# Side-chain swaps in a minibinder against a carboxymuconolactone decarboxylase family protein

The starting design was a 93-residue helical minibinder that lay with its third and fourth helices against the target, a carboxymuconolactone decarboxylase family protein from Nocardiaceae. All structures and outcomes here were predicted by computation, and real binding may differ.

Target sequence: MPADQRERGLAMMDRVYGPGYHELVPPEEHSFPSAEETVRHLFGDIWSRPGLGMRERRLITIGATAMLGRADLLETQARGALLAGDLTAEELREIVLHLHFYVGWPNATSIMAAVEKVIRGS

Starting design: SGAEARLYEAVYRAFARALNASRNYEEAESSFRAALDRVAAEDPILRLAGLTFLEIFAPRMREPGFFGSPEAKEAMIRKFRKHLDELREMRSQ

This is the structural model for those sequences.
Amino acid sequence: MPADQRERGLAMMDRVYGPGYHELVPPEEHSFPSAEETVRHLFGDIWSRPGLGMRERRLITIGATAMLGRADLLETQARGALLAGDLTAEELREIVLHLHFYVGWPNATSIMAAVEKVIRGS
Amino acid sequence: SGAEARLYEAVYRAFARALNASRNYEEAESSFRAALDRVAAEDPILRLAGLTFLEIFAPRMREPGFFGSPEAKEAMIRKFRKHLDELREMRSQ
Repeated sequence: MPADQRERGLAMMDRVYGPGYHELVPPEEHSFPSAEETVRHLFGDIWSRPGLGMRERRLITIGATAMLGRADLLETQARGALLAGDLTAEELREIVLHLHFYVGWPNATSIMAAVEKVIRGS
Repeated sequence: SGAEARLYEAVYRAFARALNASRNYEEAESSFRAALDRVAAEDPILRLAGLTFLEIFAPRMREPGFFGSPEAKEAMIRKFRKHLDELREMRSQ
């Protein structure tokens, strides 16, 4: 049961962020309890719940990340969305435009740069 | 489709060639980026997947001795194949 949930979480991380992303997760014996709950619960359960689809969950997560100003996390999220086909490059540009009016222009400028970097592959 | 399968195979072989022909990560990265631009010009998502793999595994490929080990190179090439297969599966759904 716990091992199965962890395996589902690692597989979901790859669906959310792209093939191979789970390789960045340390072995269980070297991981904090909160990191293990993130793998097992957030990715192993919440992301697969039927109430919202993957696309909607990505949009919510992108919005929260953009408000925090974490361009590095936004790159990872945008990349995963493109690889999975859940969002297009054009949709990501629309998301950046929309968020300019909610997260403040300094945050939005950083997020715009992150998204363009991912789209261009540089 | 047959055209799709050939495209994925071309990207796989470009990675294998870049690793096998290179003496360090910087040479391999440069070689593979150039090959991706040529081979995957019409598939931006496949190109992005190749570049994403480089970013995830660059720390391992920068470790001392990586490019001097045919075994390490071969293992990384197999891992790239596996990740390309996973991408193709994700996109077929």

Binder I45, L48 and L87 covered a largely hydrophobic patch around target L82 and L83. Binder I56, F57, H83 and M90 lined the target stretch from P19 to L24. Salt bridges joined binder E55 to target R79, and binder R60 and K79 to target E23. Each step made one swap in the template, meaning the best binder design up to that point.

Step 1. The swap was I to Q at position 56, where the helix 3 isoleucine lay against target Y21 and L24. The modelled interaction was essentially unchanged, and the template kept I56. The glutamine still touched target L24 and hydrogen bonded to the backbone of G20. The new polar contacts may have been offset by the loss of target Y21 and of the salt bridge from binder R60 to target E23.

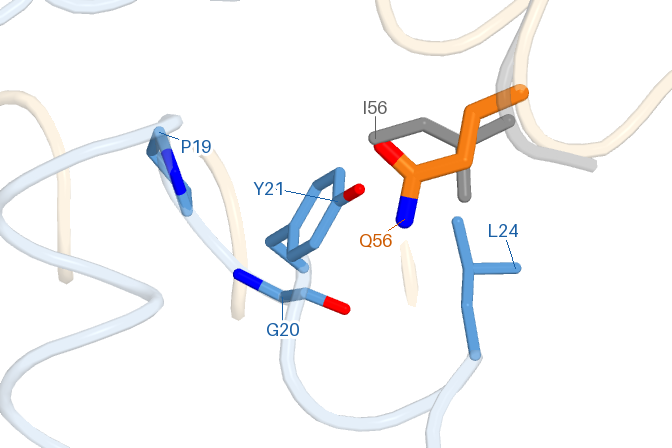
I to Q at position 56, with the old side chain in gray, the new one in orange, and target P19, G20, Y21 and L24 in blue. Dashes in these pictures mark polar contacts in a single prediction; the discussion ignores those that don't recur across predictions.

Step 2. L to N at position 51 replaced a helix 3 leucine that rested on G121, near the target's C terminus. The modelled interaction got stronger, and this design became the template. The asparagine hydrogen bonded to the backbone of target G121, and binder R91 to that of target L82 and L83, although binder R60 lost its salt bridge. A polar side chain probably suited the exposed backbone at the chain end better than leucine did.

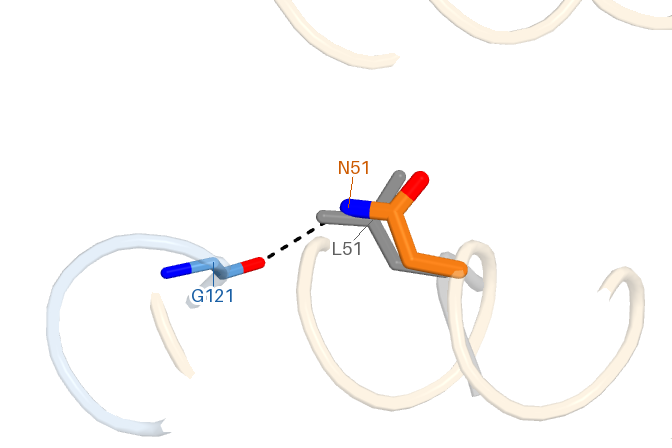
L to N at position 51, beside target G121.

Step 3. P to R at position 44 changed a helix 3 residue with no consistent target contact. The result was expected to be a weaker binder and was set aside. The arginine reached target S122, but the hydrogen bonds from binder R91 disappeared. The rigid proline may have helped to position the helix.

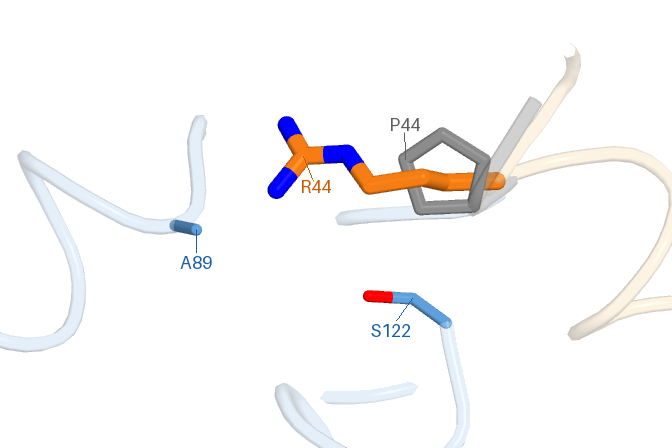
P to R at position 44, with target A89 and S122.

Step 4. In helix 4, H to F at position 83 replaced a histidine that touched target P19 and hydrogen bonded to its backbone. The variant was expected to be a stronger binder, and the swap was carried forward. The phenylalanine stayed against P19 without the hydrogen bond, and binder M90 gained contact with target R15. A nonpolar neighbor seemed to suit the proline ring.

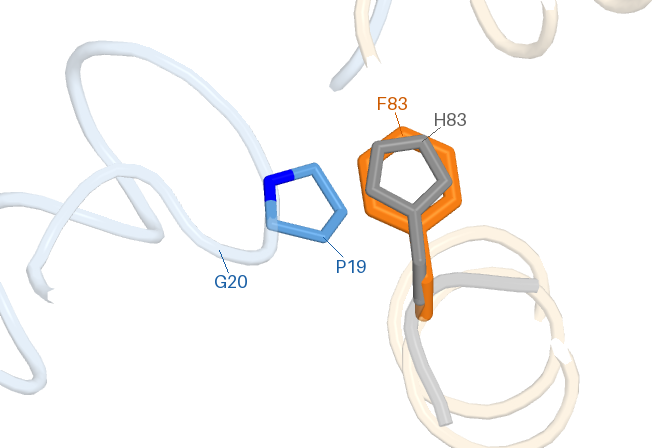
H to F at position 83, near target P19 and G20.

Step 5. L to A at position 48 shortened a helix 3 side chain nestled among target R79, L82, L83, V118 and G121. This made the modelled interaction much weaker, and leucine was retained. The alanine reached only R79, and the binder shifted on the target. The leucine had probably anchored the helix by filling this hydrophobic site.

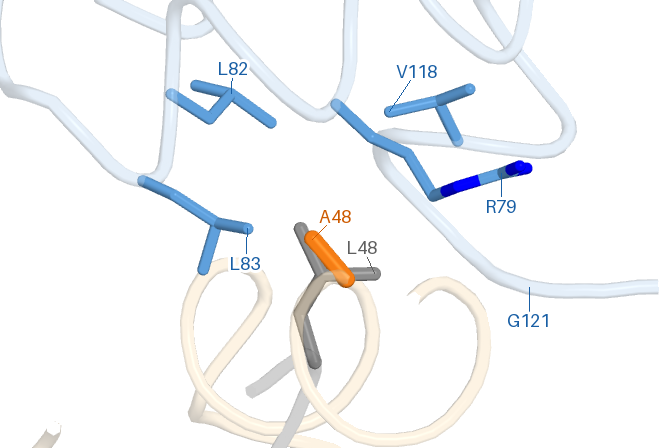
L to A at position 48, among target R79, L82, L83, V118 and G121.

Step 6. E to D at position 55 shortened an acidic helix 3 residue that, in this template, only grazed target R79. The modelled interaction held about level, so E55 stayed. The aspartate had no lasting target contact, which suggested that the glutamate had contributed little at this stage.

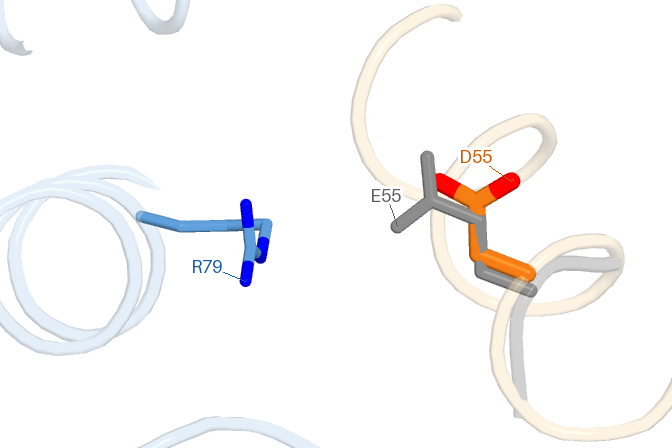
E to D at position 55, with target R79.

Step 7. L to W at position 87 enlarged a helix 4 residue seated against target P19 and L83. A much weaker binder was expected, and the swap was dropped. The tryptophan met the same residues, but binder L48 lost target L82 and binder M90 lost target R15. The bulky ring may have disturbed the fit of its neighbors.

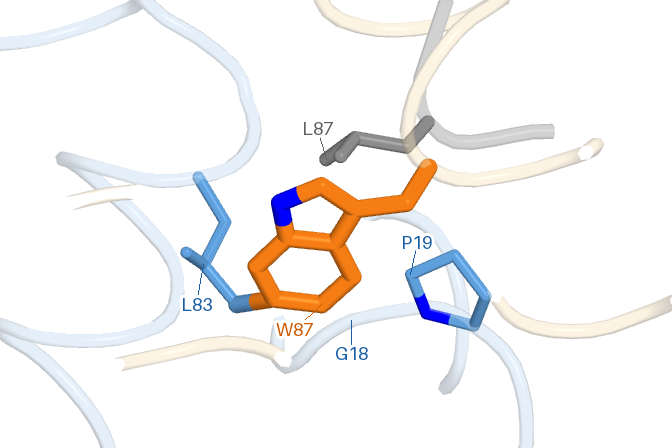
L to W at position 87, with target G18, P19 and L83.

Step 8. L to Y at position 48 put an aromatic side chain where leucine met target R79, L82, L83, V118 and G121. The modelled interaction became far weaker, leaving the template as it was. The binder could no longer be placed reliably on the target, possibly because tyrosine was too long and rigid for the site.

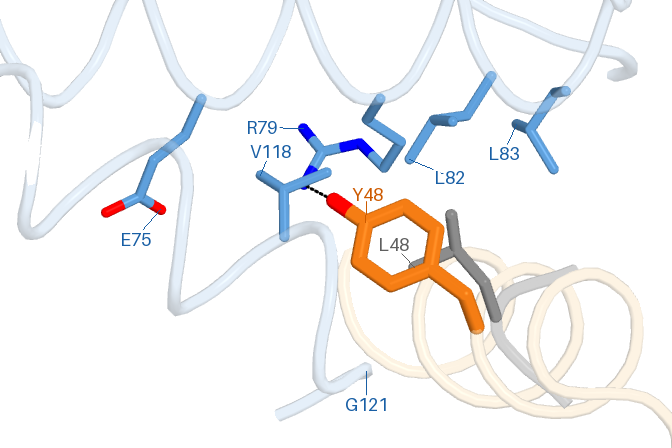
L to Y at position 48, with target E75, R79, L82, L83, V118 and G121.

Step 9. I to A at position 45 trimmed a helix 3 residue that leaned on target L82 and L83. The modelled interaction got weaker, and isoleucine was kept. The alanine only brushed those leucines, so it presumably buried less of the hydrophobic patch.

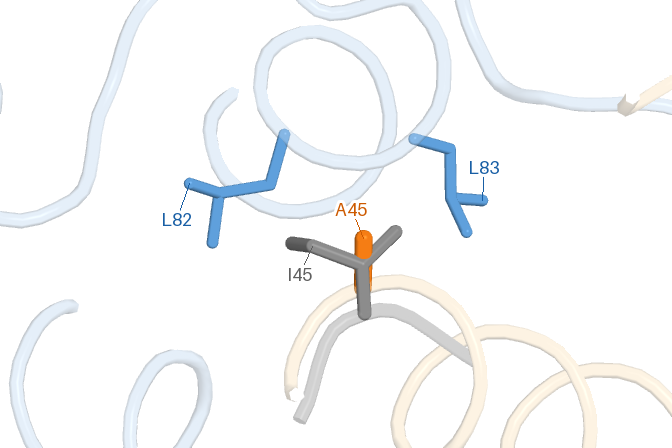
I to A at position 45, beside target L82 and L83.

Step 10. M to V at position 90 replaced a helix 4 methionine that spanned target R15, P19 and A84. The design was expected to be a much weaker binder and was discarded. The valine touched only A84, and binder R91 lost its hydrogen bonds to the target backbone. A short, branched side chain apparently lacked the reach of methionine.

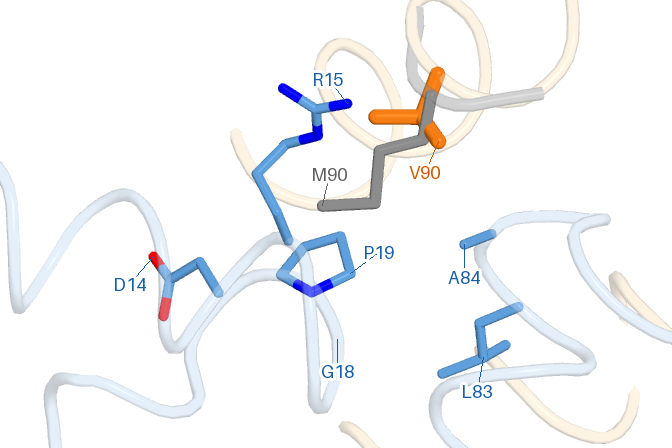
M to V at position 90, with target residues including R15, P19 and A84.

Step 11. S to A at position 22 altered a binder loop residue that had no regular contact with the target. There was no appreciable change in the modelled interaction, and the template stood. The alanine also stayed clear of the target, the likely reason that it mattered so little.

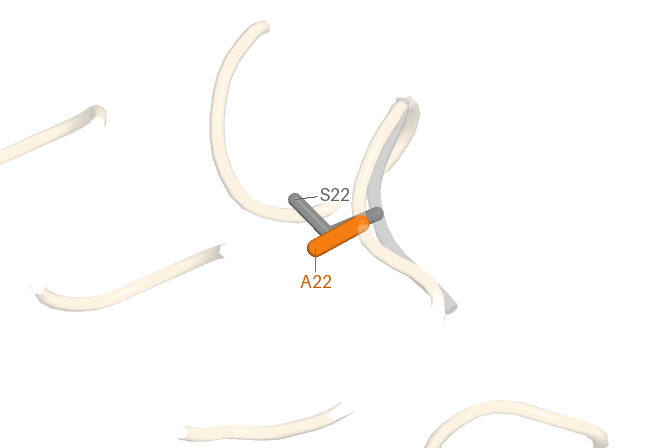
S to A at position 22, with no target residue near enough to be drawn.

Step 12. L to R at position 48 introduced a charge where leucine lay among target R79, L82, L83, V118 and G121. The expected result was a far weaker binder, and L48 remained. No dependable binding arrangement emerged. A long, positive side chain was probably a poor match for a hydrophobic site bordered by target R79.

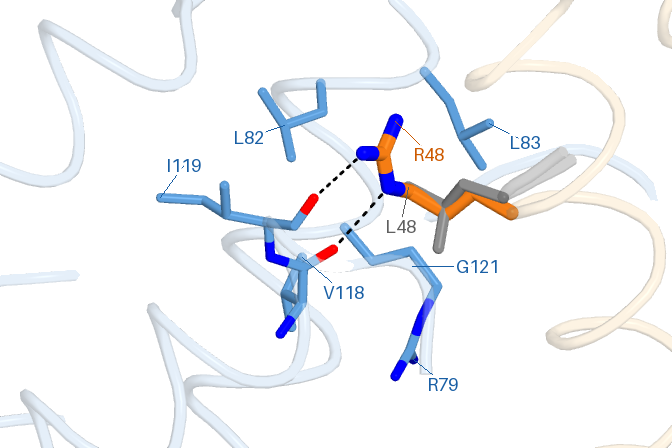
L to R at position 48, with target R79, L82, L83, V118, I119 and G121.

Step 13. I to F at position 56 replaced an isoleucine that by then touched only target L24. The modelled interaction grew stronger, and the swap entered the template. The phenylalanine contacted target G18, Y21 and L24, while binder K79 settled against target E23. The broad ring likely covered surface that isoleucine could not, including the aromatic Y21.

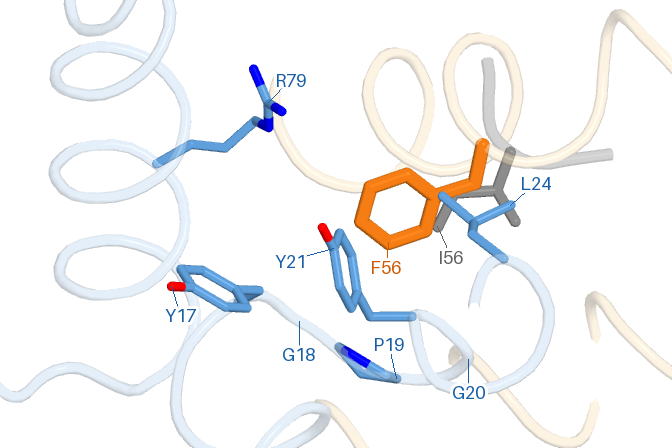
I to F at position 56, with target residues including G18, Y21 and L24.

Step 14. M to N at position 90 placed a polar residue where methionine rested on target P19 and A84. The modelled interaction weakened, so the template kept M90. The asparagine made only glancing contact with target P19, L83 and A84, and the hydrogen bonds of binder R91 were again lost. Together with valine, this pointed to a need for a long, nonpolar side chain.

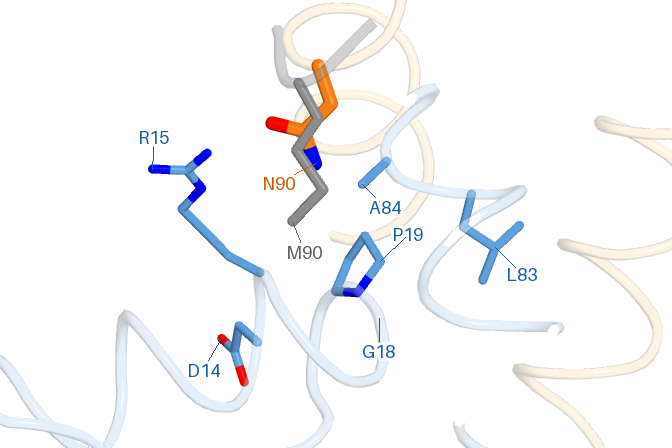
M to N at position 90, with target residues including P19, L83 and A84.

Step 15. A to L at position 49 enlarged a helix 3 residue that just reached target L83. This variant was expected to be a much weaker binder and was not kept. The leucine made fuller contact with L83, so the contacts did not explain the outcome. Crowding at a tight position was one possibility.

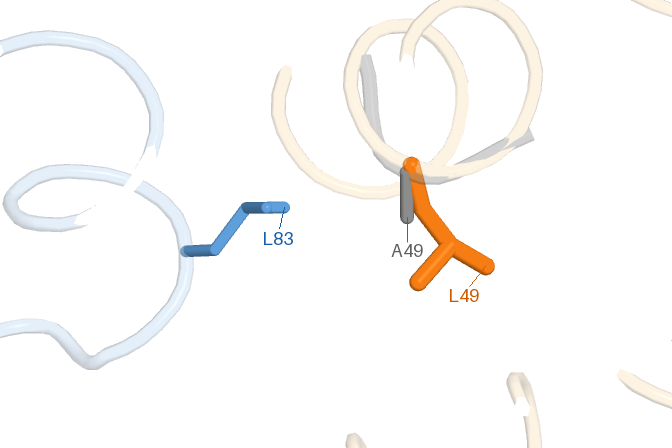
A to L at position 49, beside target L83.

Step 16. F to V at position 56 removed the ring that lay across target G18, Y21 and L24. The modelled interaction got much weaker, and F56 was retained. The valine reached only L24, while binder T52 parted from target L83 and binder K79 no longer lay against target E23. This supported the idea that the site favored a large aromatic surface.

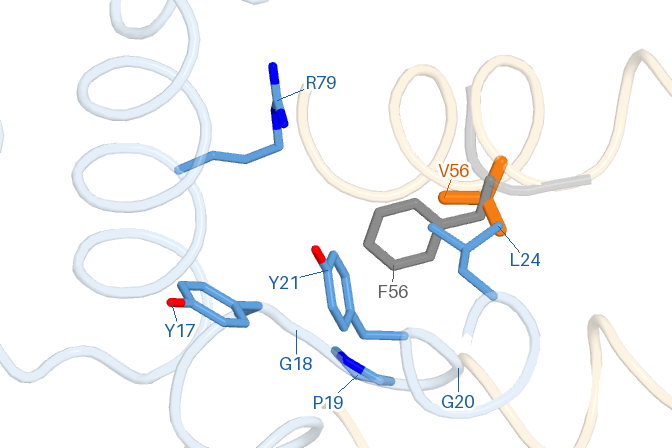
F to V at position 56, with target residues including G18, Y21 and L24.

Step 17. N to R at position 51 exchanged the asparagine that hydrogen bonded to the backbone of target G121 and touched S122. The design was expected to bind about as strongly as the template, which kept N51. The arginine rested against G121 without that bond, suggesting that polar character mattered more than the particular hydrogen bond.

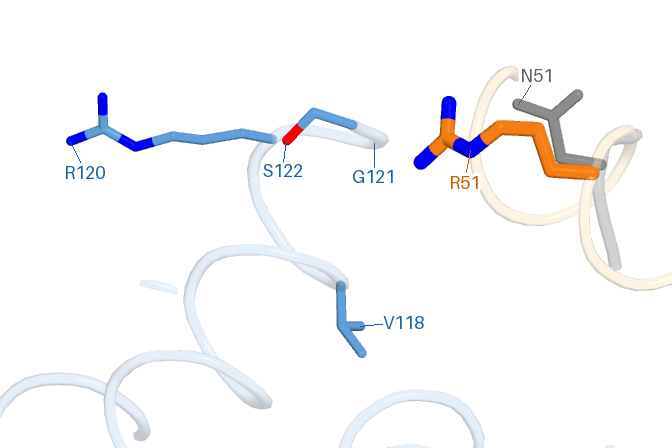
N to R at position 51, with target V118, R120, G121 and S122.

Step 18. F to A at position 83 took away the ring that sat against target P19. The modelled interaction remained about the same, and F83 stayed in the template. The alanine still touched P19, while contacts around the target's C terminus rearranged and binder R60 lost its salt bridge. The earlier gain here may therefore have owed more to removing histidine than to adding a large ring.

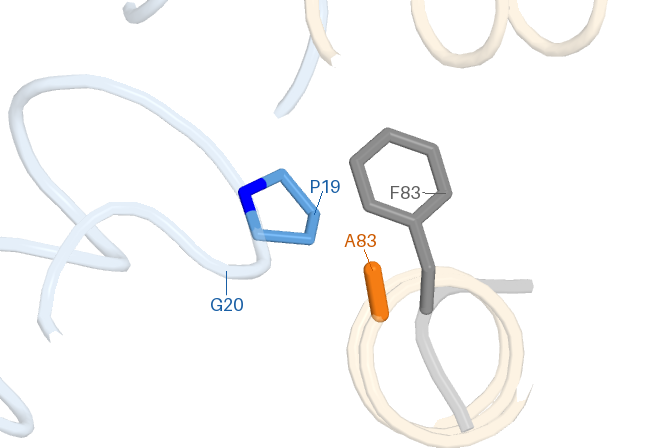
F to A at position 83, near target P19 and G20.

The best design was the template from step 13, which combined L to N at position 51, H to F at position 83 and I to F at position 56. It was expected to be a much stronger binder than the starting design, and its interface was predicted with confidence.

Final design: SGAEARLYEAVYRAFARALNASRNYEEAESSFRAALDRVAAEDPILRLAGNTFLEFFAPRMREPGFFGSPEAKEAMIRKFRKFLDELREMRSQ

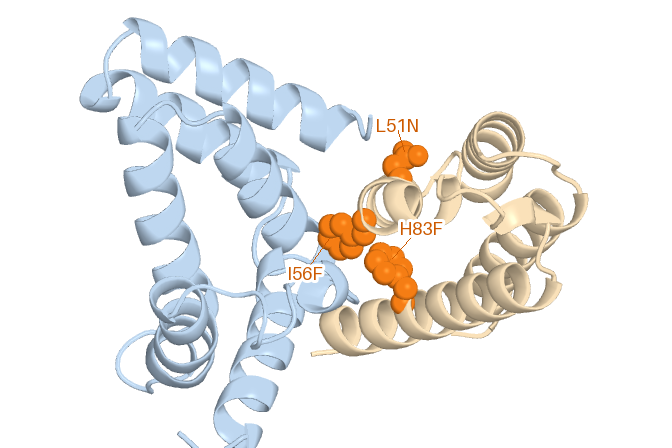
The final complex, with the target in pale blue, the binder in pale orange and the side chains that differ from the start as orange spheres.

Overall, the predictions favored closely fitted nonpolar side chains on two parts of the target. Around target L82 and L83, these were leucine at binder positions 48 and 87 and isoleucine at 45. Along target G18 to L24, they were phenylalanine at binder position 56, a long methionine at 90, and a nonpolar residue, large or small, at 83. A polar residue was preferred at binder position 51, facing the target's C terminus. Hydrogen bonds from binder R91 accompanied the better designs, and salt bridges to target E23 and R79 completed the final interface, though the value of these contacts was not isolated. The predictions argued against shrinking binder positions 45, 56 or 90, adding bulk at 49 or 87, placing arginine at 44, and exchanging L48 for a small, aromatic or positively charged residue.